# Substitutions in a minibinder against RsmD

The target is the bacterial 16S rRNA (guanine(966)-N(2))-methyltransferase RsmD: MQILAGRYKGITIYTSTKIPYRPTKSRVRKSVFDKLQSFQFHSVLDLFAGSGIMGFEAASRGGSEITFIEKHTLAFLELKRNAKKFSYTEFNFKRANVLNTINRFGKYDLIFADPPYGTFNLEAMAKTILEHLNKNGKFVLECEKSQKPFSDAEYADYGDTRILTWTNK

The starting minibinder is: MTKYERVEAVHSRVADRFLAFLDAARARVAAEKGLDFDSFEVPDKFTPEERAIHARYMITLFRLQNRVDALQ

Modelled complex:
């Protein structure tokens, strides 16, 4: 996987074949960040980070401090290793289950979540996450197309993937 | 600091030491065999001693993972 644009354009994020990632497709990632193009952000939270591709792309596009939450040790190790390629950005790494620890986090300009499909009450989770947005901050949730938009989310579909976006006004 | 925060910090420090070991082992393999240093392929090209160290780190990290999970 490669960073698409910004300061770190072309940096490769390596993933082990032994770790079953479900990475966001580059088409979806490009579209999400194109829609964020006029939004200036500094602090970024990547929940359910996996390979970290969304957080690393955000770093390339202006994020100065990226926090990754990942509960799986092997994925957590790969996040730390890949982050060394992004030498001008501050990274924080938390080995955590998101739902059990979200109340310990501060507020952020931009939050990503790509939870495993079918394992979470997305509306309840999103309601909690929205409390952690700075003013004018954005929360971007990747889910299945079957997920009905809720709580005034904007949405966009990319094949079977739905992206829900909230702005804290 | 909560107990969760202390154990999570230990997991993170052990993870950093393991990554330093992996970087050194990969650099040795790359120098000797001409392989891509950025590959995350592990221990197929390591010596028996390096594989033993790798296994010990993995056991330690998974024990810490279980402790962190129990404290959340």

All structures and binding outcomes here are computed predictions, not measurements.

## F40N/Q65F

The binder's loop residue Phe40 grazes target Thr15 and Ser16, and its Gln65, in helix 3, hydrogen-bonds to target Thr73. Is F40N/Q65F an upgrade or a downgrade?

A large predicted upgrade, and this candidate becomes the baseline. The pose shifts: Asn40 hydrogen-bonds to target Tyr14 and Thr17, while Phe65 lies against target Lys71, Arg95 and Ala96. Either the polar bonds or the ring's packing could be responsible.

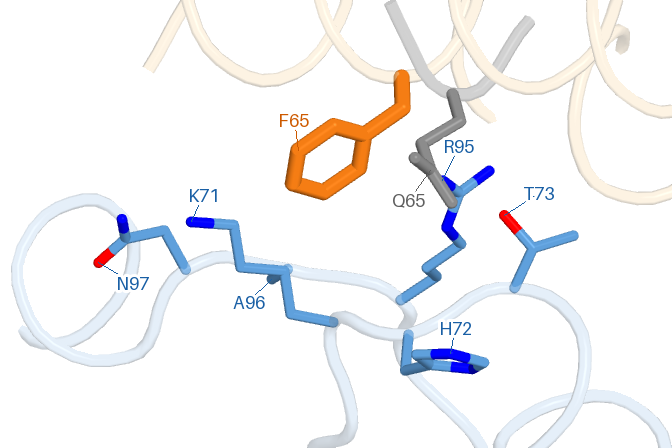
Q65F, old side chain gray and new orange, with target residues including Lys71, Arg95 and Ala96 in blue. Throughout, dashed lines are the polar contacts of just the one model drawn; only those that persist from model to model count as bonds in the text.

## Y4D/L61E

Binder Tyr4, in helix 1, hydrogen-bonds to target Lys94, and binder Leu61, in helix 3, rests against target Thr73. In what direction, if any, would Y4D/L61E move binding?

Sharply downward, by prediction. The new acids form salt bridges with target Arg104 and Arg95, respectively, but the Lys94 bond disappears. Charge pairing may not repay the cost of shedding water.

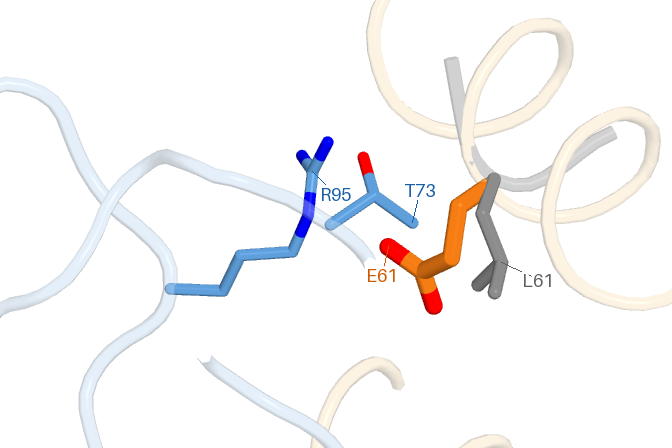
L61E beside target Thr73 and Arg95.

## A15M/D69L

In binder helix 1, Ala15 brushes target Phe76 and Leu77; in helix 3, Asp69 hydrogen-bonds to target Asn100. Would A15M/D69L be worth keeping?

No, predicted binding declines steeply. The candidate cannot be placed reliably on the target, so crowding by the longer methionine is only a guess.

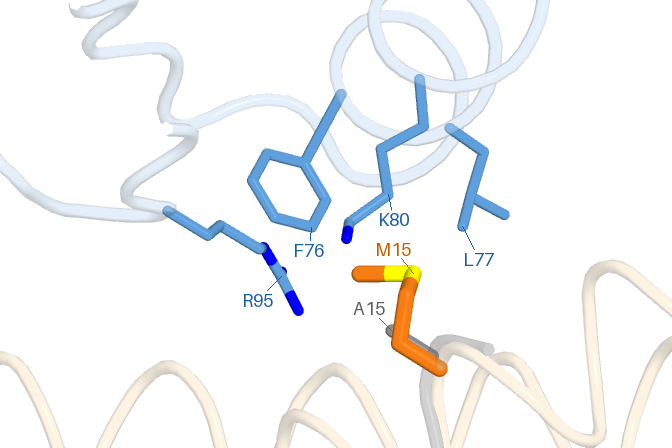
A15M laid onto the baseline pose, near target Phe76, Leu77, Lys80 and Arg95.

## F62N/Q72A

The binder's Phe62, in helix 3, skims target Arg95, and its terminal Gln72 hydrogen-bonds to target Thr101. Is F62N/Q72A going to bind worse?

No, it is predicted to bind better and becomes the baseline. Asn62 hydrogen-bonds to target Thr73 and Arg95, while Ala72 retains contact with target Asn100. An amide plausibly suits those polar neighbours better than a ring, though either substitution could contribute.

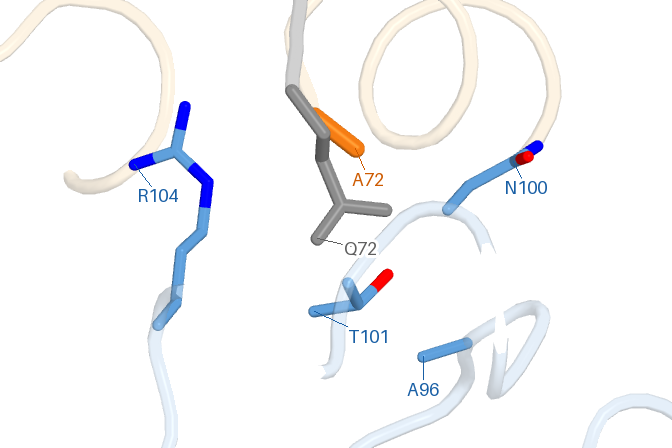
Q72A among target Ala96, Asn100, Thr101 and Arg104.

## S12W/F37W

Binder Ser12, in helix 1, and loop residue Phe37 only just reach target Lys80 and Arg81, respectively. Does S12W/F37W lose or gain affinity?

It loses much of its predicted affinity. Trp12 meets target Lys80 and Phe93, and Trp37 meets target Arg81, but salt bridges to target Lys84 and Lys85 vanish. The added bulk may disturb the surrounding fit.

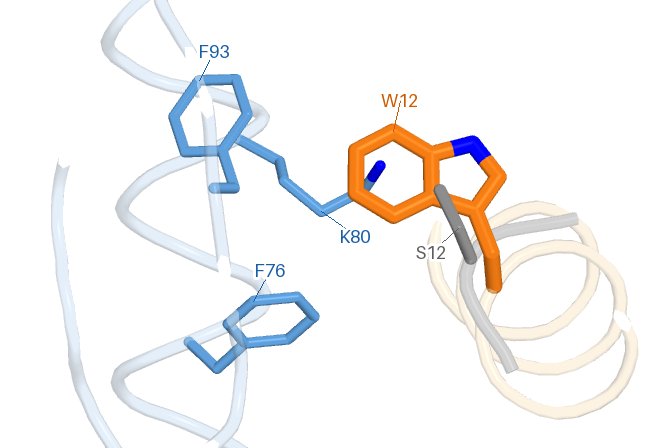
S12W with target Phe76, Lys80 and Phe93.

## R26W/D69Q

Binder Arg26, in helix 1, hydrogen-bonds to target Tyr14 and sits near the target's like-charged Arg81; binder Asp69 bonds to target Asn100. How does R26W/D69Q affect binding strength?

Computed strength decreases. Trp26 removes the charge conflict but loses the Tyr14 bond, while Gln69 adds a bond to the backbone of target Asn97. These contacts do not clearly explain the decline.

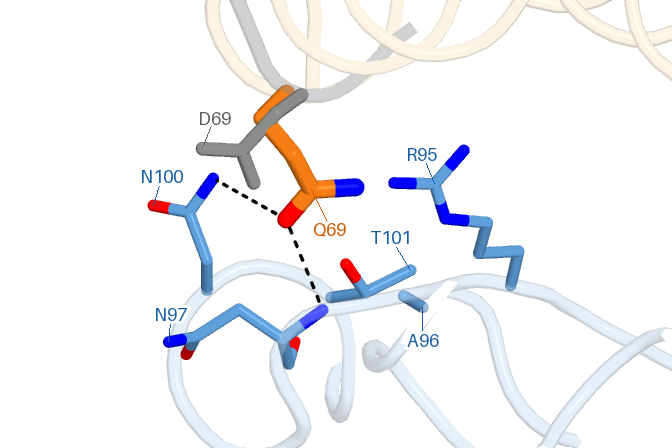
D69Q near target Ala96, Asn97 and Asn100.

## H11L/D38S

From binder helix 1, His11 contacts target Phe76 and hydrogen-bonds to target Arg95. The binder's loop residue Asp38 pairs with target Arg81 and Lys85. Is H11L/D38S a step up or down?

A long step down in predicted binding. Neither replacement holds a lasting contact, and the binder sits differently, suggesting that one or both original polar groups help orient it.

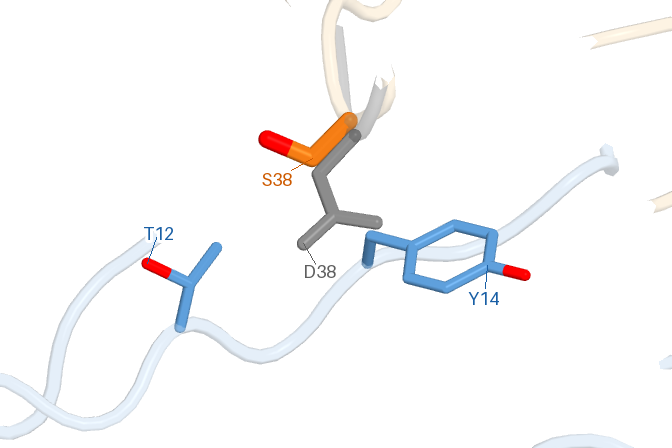
D38S near target Thr12 and Tyr14, with the old binder laid onto the new pose.

## E8Q/A15D

Along binder helix 1, Glu8 forms a salt bridge with target Lys94, and Ala15 lightly touches target Phe76, Leu77 and Lys80. Which way, if any, would E8Q/A15D move binding?

Downward, in the model. Gln8 lets go of the target, while Asp15 pairs with target Arg95 but presses against hydrophobic Phe76 and Leu77. Both the lost bridge and a charge in oily surroundings could hurt.

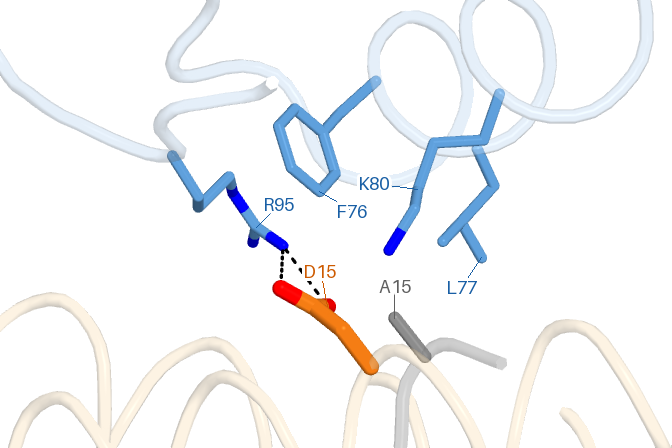
A15D with target Phe76, Leu77, Lys80 and Arg95.

## L19E/F65L

Binder Leu19, in helix 1, leans on target Leu77 and Lys80; binder Phe65 covers target Lys71, Arg95 and Ala96. Would L19E/F65L be worth adopting?

No, expected binding falls greatly. Glu19 pairs with target Lys80 and Lys84 but leaves Leu77, and Leu65 no longer reaches Lys71. Nonpolar packing seems more valuable here than extra salt bridges.

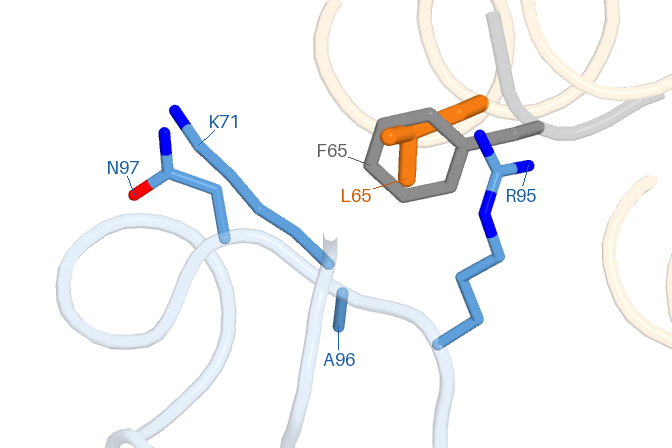
F65L beside target Lys71, Arg95 and Ala96.

## S12N/L61A

Binder Ser12 grazes target Lys80, while binder Leu61 lies against target Thr73 and Leu77. Will S12N/L61A bind worse than the baseline?

No, better by prediction, and both substitutions carry forward. Asn12 merely brushes target Phe76, and Ala61 keeps only the backbone bond to target Arg95. Binder Phe18 and Leu19 now reach target Leu74 and Arg81, respectively, so trimming position 61 may let helix 1 settle closer.

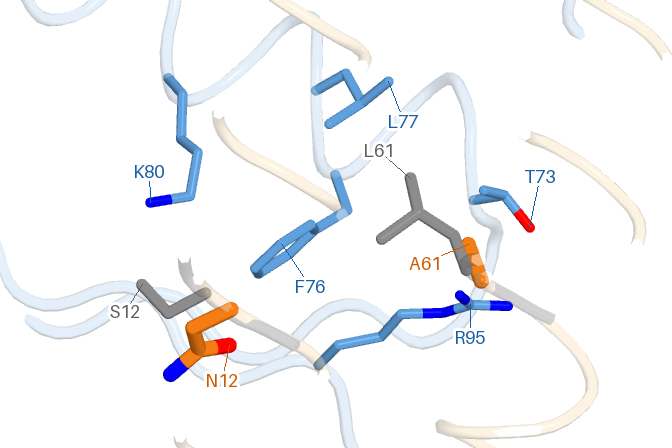
L61A and S12N with target Thr73, Phe76, Leu77, Lys80 and Arg95.

## L19I/H54I

Binder Leu19 nestles among target Leu77, Lys80 and Arg81, and binder His54, in helix 3, touches target Leu74. Does L19I/H54I gain or lose affinity?

The predicted loss is large. Ile19 keeps the same partners, but neither Ile54 nor binder Phe18 holds target Leu74. Uncovering that leucine may be the cost, along with isoleucine's weaker preference for helices.

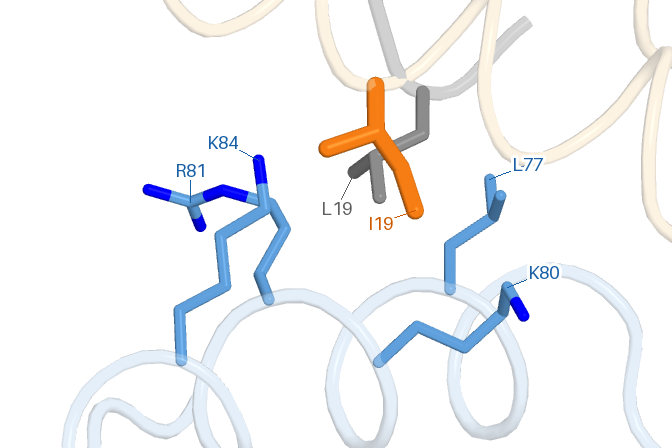
L19I among target Leu77, Lys80, Arg81 and Lys84.

## D23E/A61V

Binder Asp23, in helix 1, bridges target Arg81 and Lys84, and the backbone of binder Ala61 bonds to target Arg95. What does D23E/A61V do to binding strength?

Predicted strength is about the same, so the baseline stays. Glu23 keeps only the Lys84 bridge, and Val61 skims target Thr73 and Arg95. Preserving each side chain's character apparently suffices.

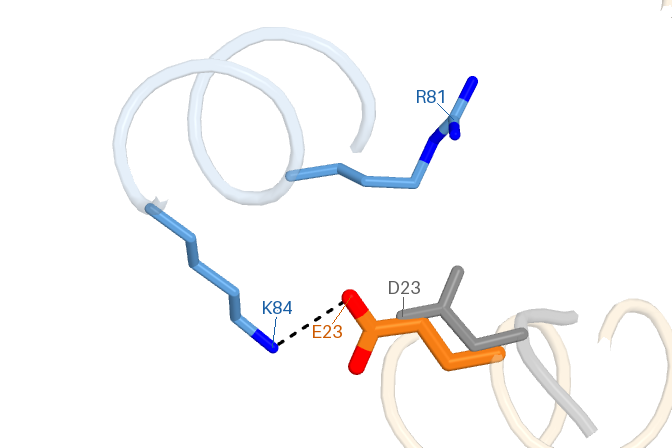
D23E beside target Arg81 and Lys84.

## A15S/D23E

Binder Ala15 sits at the edge of target Phe76 and Leu77, and binder Asp23 pairs with target Arg81 and Lys84. Is A15S/D23E an upgrade or a downgrade?

Neither; it is a predicted sideways move and is not kept. Ser15 makes the same light contacts, and Glu23 again holds only Lys84. Serine probably fits because it is small and uncharged.

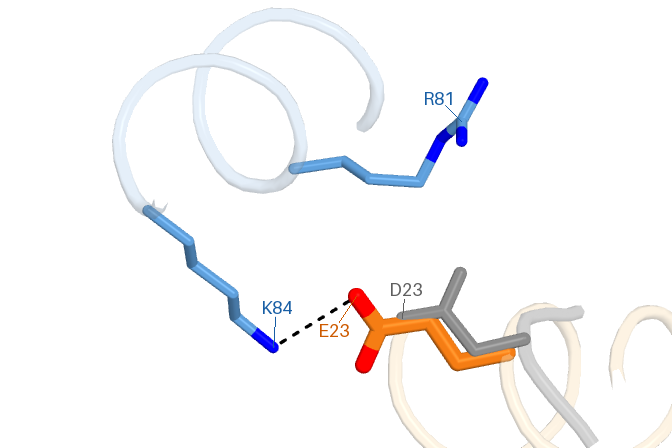
D23E with target Arg81 and Lys84.

## L22D/H54F

Binder Leu22, in helix 1, brushes target Leu77 and Arg81, while binder His54 rests on target Leu74. In what direction would L22D/H54F move binding, if at all?

The prediction is downward. Asp22 pairs with target Arg81 and Phe54 still touches Leu74, but binder Phe18 loses that leucine. A new charge beside the hydrophobic patch, or the larger ring, may unsettle the packing.

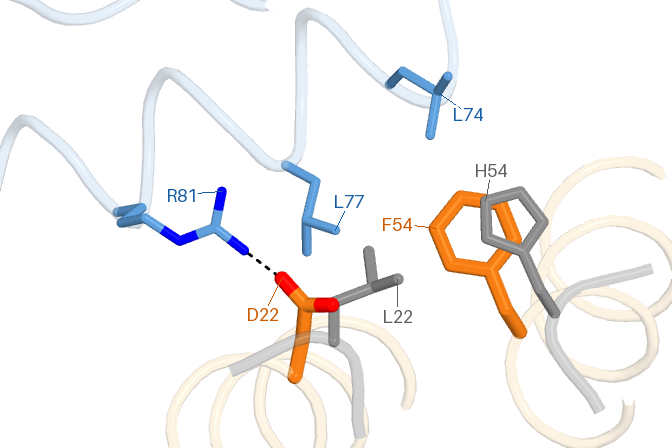
L22D and H54F near target Leu74, Leu77 and Arg81.

## V29I/A55N

Neither Val29 in binder helix 1 nor Ala55 in helix 3 consistently touches the target. Would V29I/A55N be worth keeping?

Not especially; modelled binding barely changes, and the baseline stands. The replacements also stay out of contact, which likely explains the indifference.

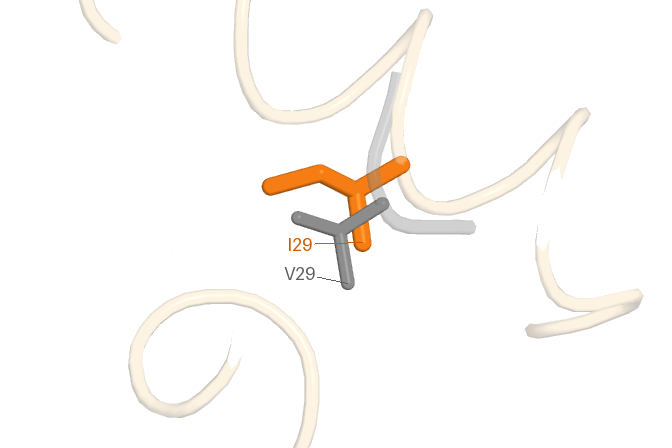
V29I, with no target residue close enough to draw.

## Y4E/D44E

Binder Tyr4 bonds to target Lys94 and lies against target Arg104; binder Asp44, in helix 2, pairs with target Lys18. Is Y4E/D44E going to bind worse?

Yes, far worse by prediction. Glu4 forms a salt bridge with Arg104 but gives up Lys94, and Glu44 loses its partner. As with Asp4, an acid may be a poor substitute for tyrosine's ring and hydroxyl.

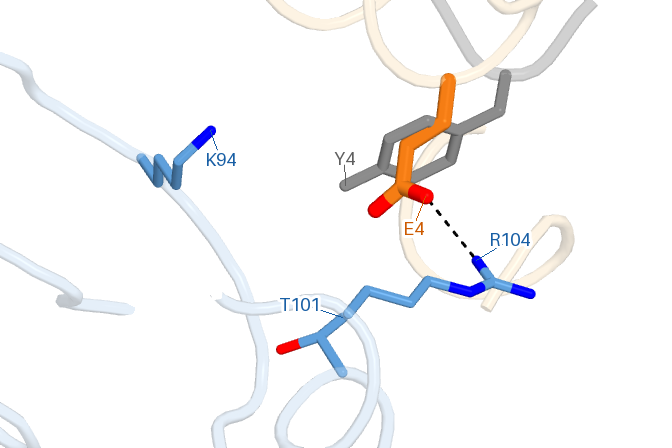
Y4E near target Lys94, Thr101 and Arg104.

## D16E/D69P

Binder Asp16, in helix 1, pairs with target Lys80, and binder Asp69 hydrogen-bonds to target Asn100. Does D16E/D69P lose or gain affinity?

It loses heavily in computed affinity. Glu16 keeps the salt bridge, but Pro69 scarcely reaches Asn100, and binder Tyr4 and His11 lose their hydrogen bonds to the target. Proline, lacking a backbone amide hydrogen, may distort the end of helix 3.

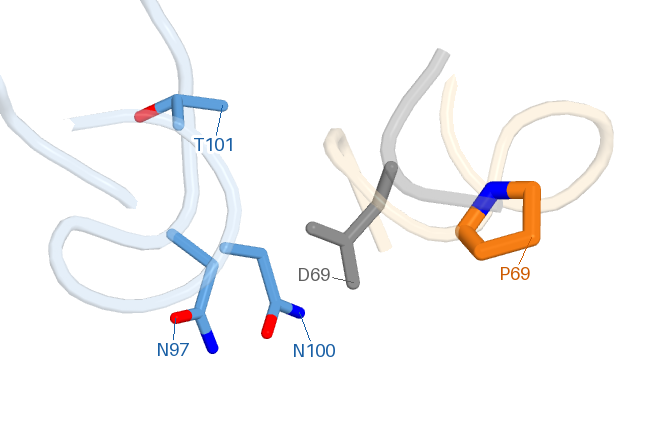
D69P beside target Asn97, Asn100 and Thr101.

## N40D/D44N

Binder Asn40 hydrogen-bonds to target Tyr14 and Thr17, and binder Asp44 pairs with target Lys18. What is the impact of N40D/D44N on binding strength?

Predicted strength is essentially unaffected, and the baseline remains. Asp40 only grazes Tyr14, and Asn44 disengages, suggesting that these bonds to the target's loop contribute little.

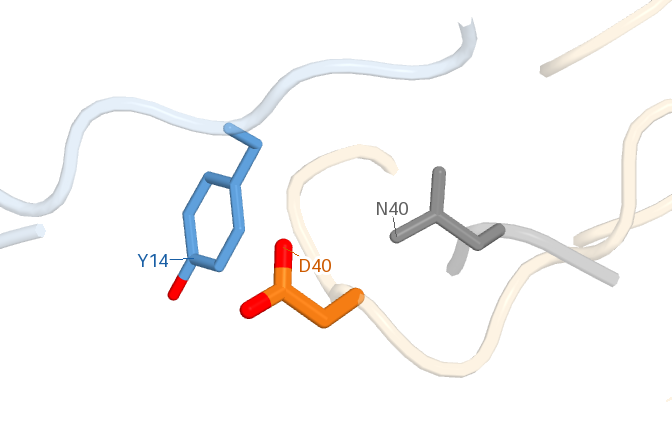
N40D near target Tyr14, with the old binder laid onto the new pose.

## What RsmD wants from a binder

The best design overall, predicted to bind far better than the start, carries S12N/F40N/L61A/F62N/Q65F/Q72A: MTKYERVEAVHNRVADRFLAFLDAARARVAAEKGLDFDSNEVPDKFTPEERAIHARYMITANRLFNRVDALA

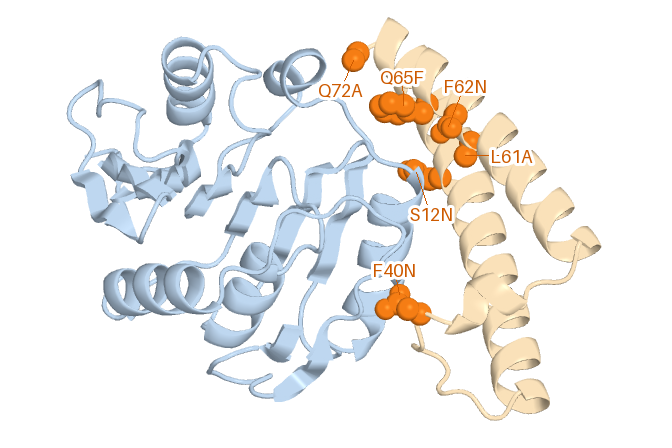
The final complex, target pale blue and binder pale orange, with side chains that differ from the start as orange spheres.

Because substitutions come in pairs, preferences at single positions are inferences. In binder helix 1, the predictions favor Tyr4 and Glu8 at target Lys94, and His11 against target Phe76 and Arg95. They also favor hydrophobic binder Phe18 and Leu19 over target Leu74 and Leu77, with acids at binder positions 16 and 23 facing target Lys80 and Lys84.

In binder helix 3, they favor His54 against target Leu74, a small nonpolar residue at 61, polar Asn62 and aromatic Phe65 around target Arg95, and Asp69 at target Asn100. The binder's loop residue Asp38 looks worth retaining, whereas its positions 29, 40 and 55 appear more forgiving.

The predictions disfavor bulk or charge at binder position 15, acids at 4, 19, 22 and 61, added tryptophans at 12, 26 and 37, and proline at 69. A new salt bridge to this positively charged surface does not appear to make up for lost packing.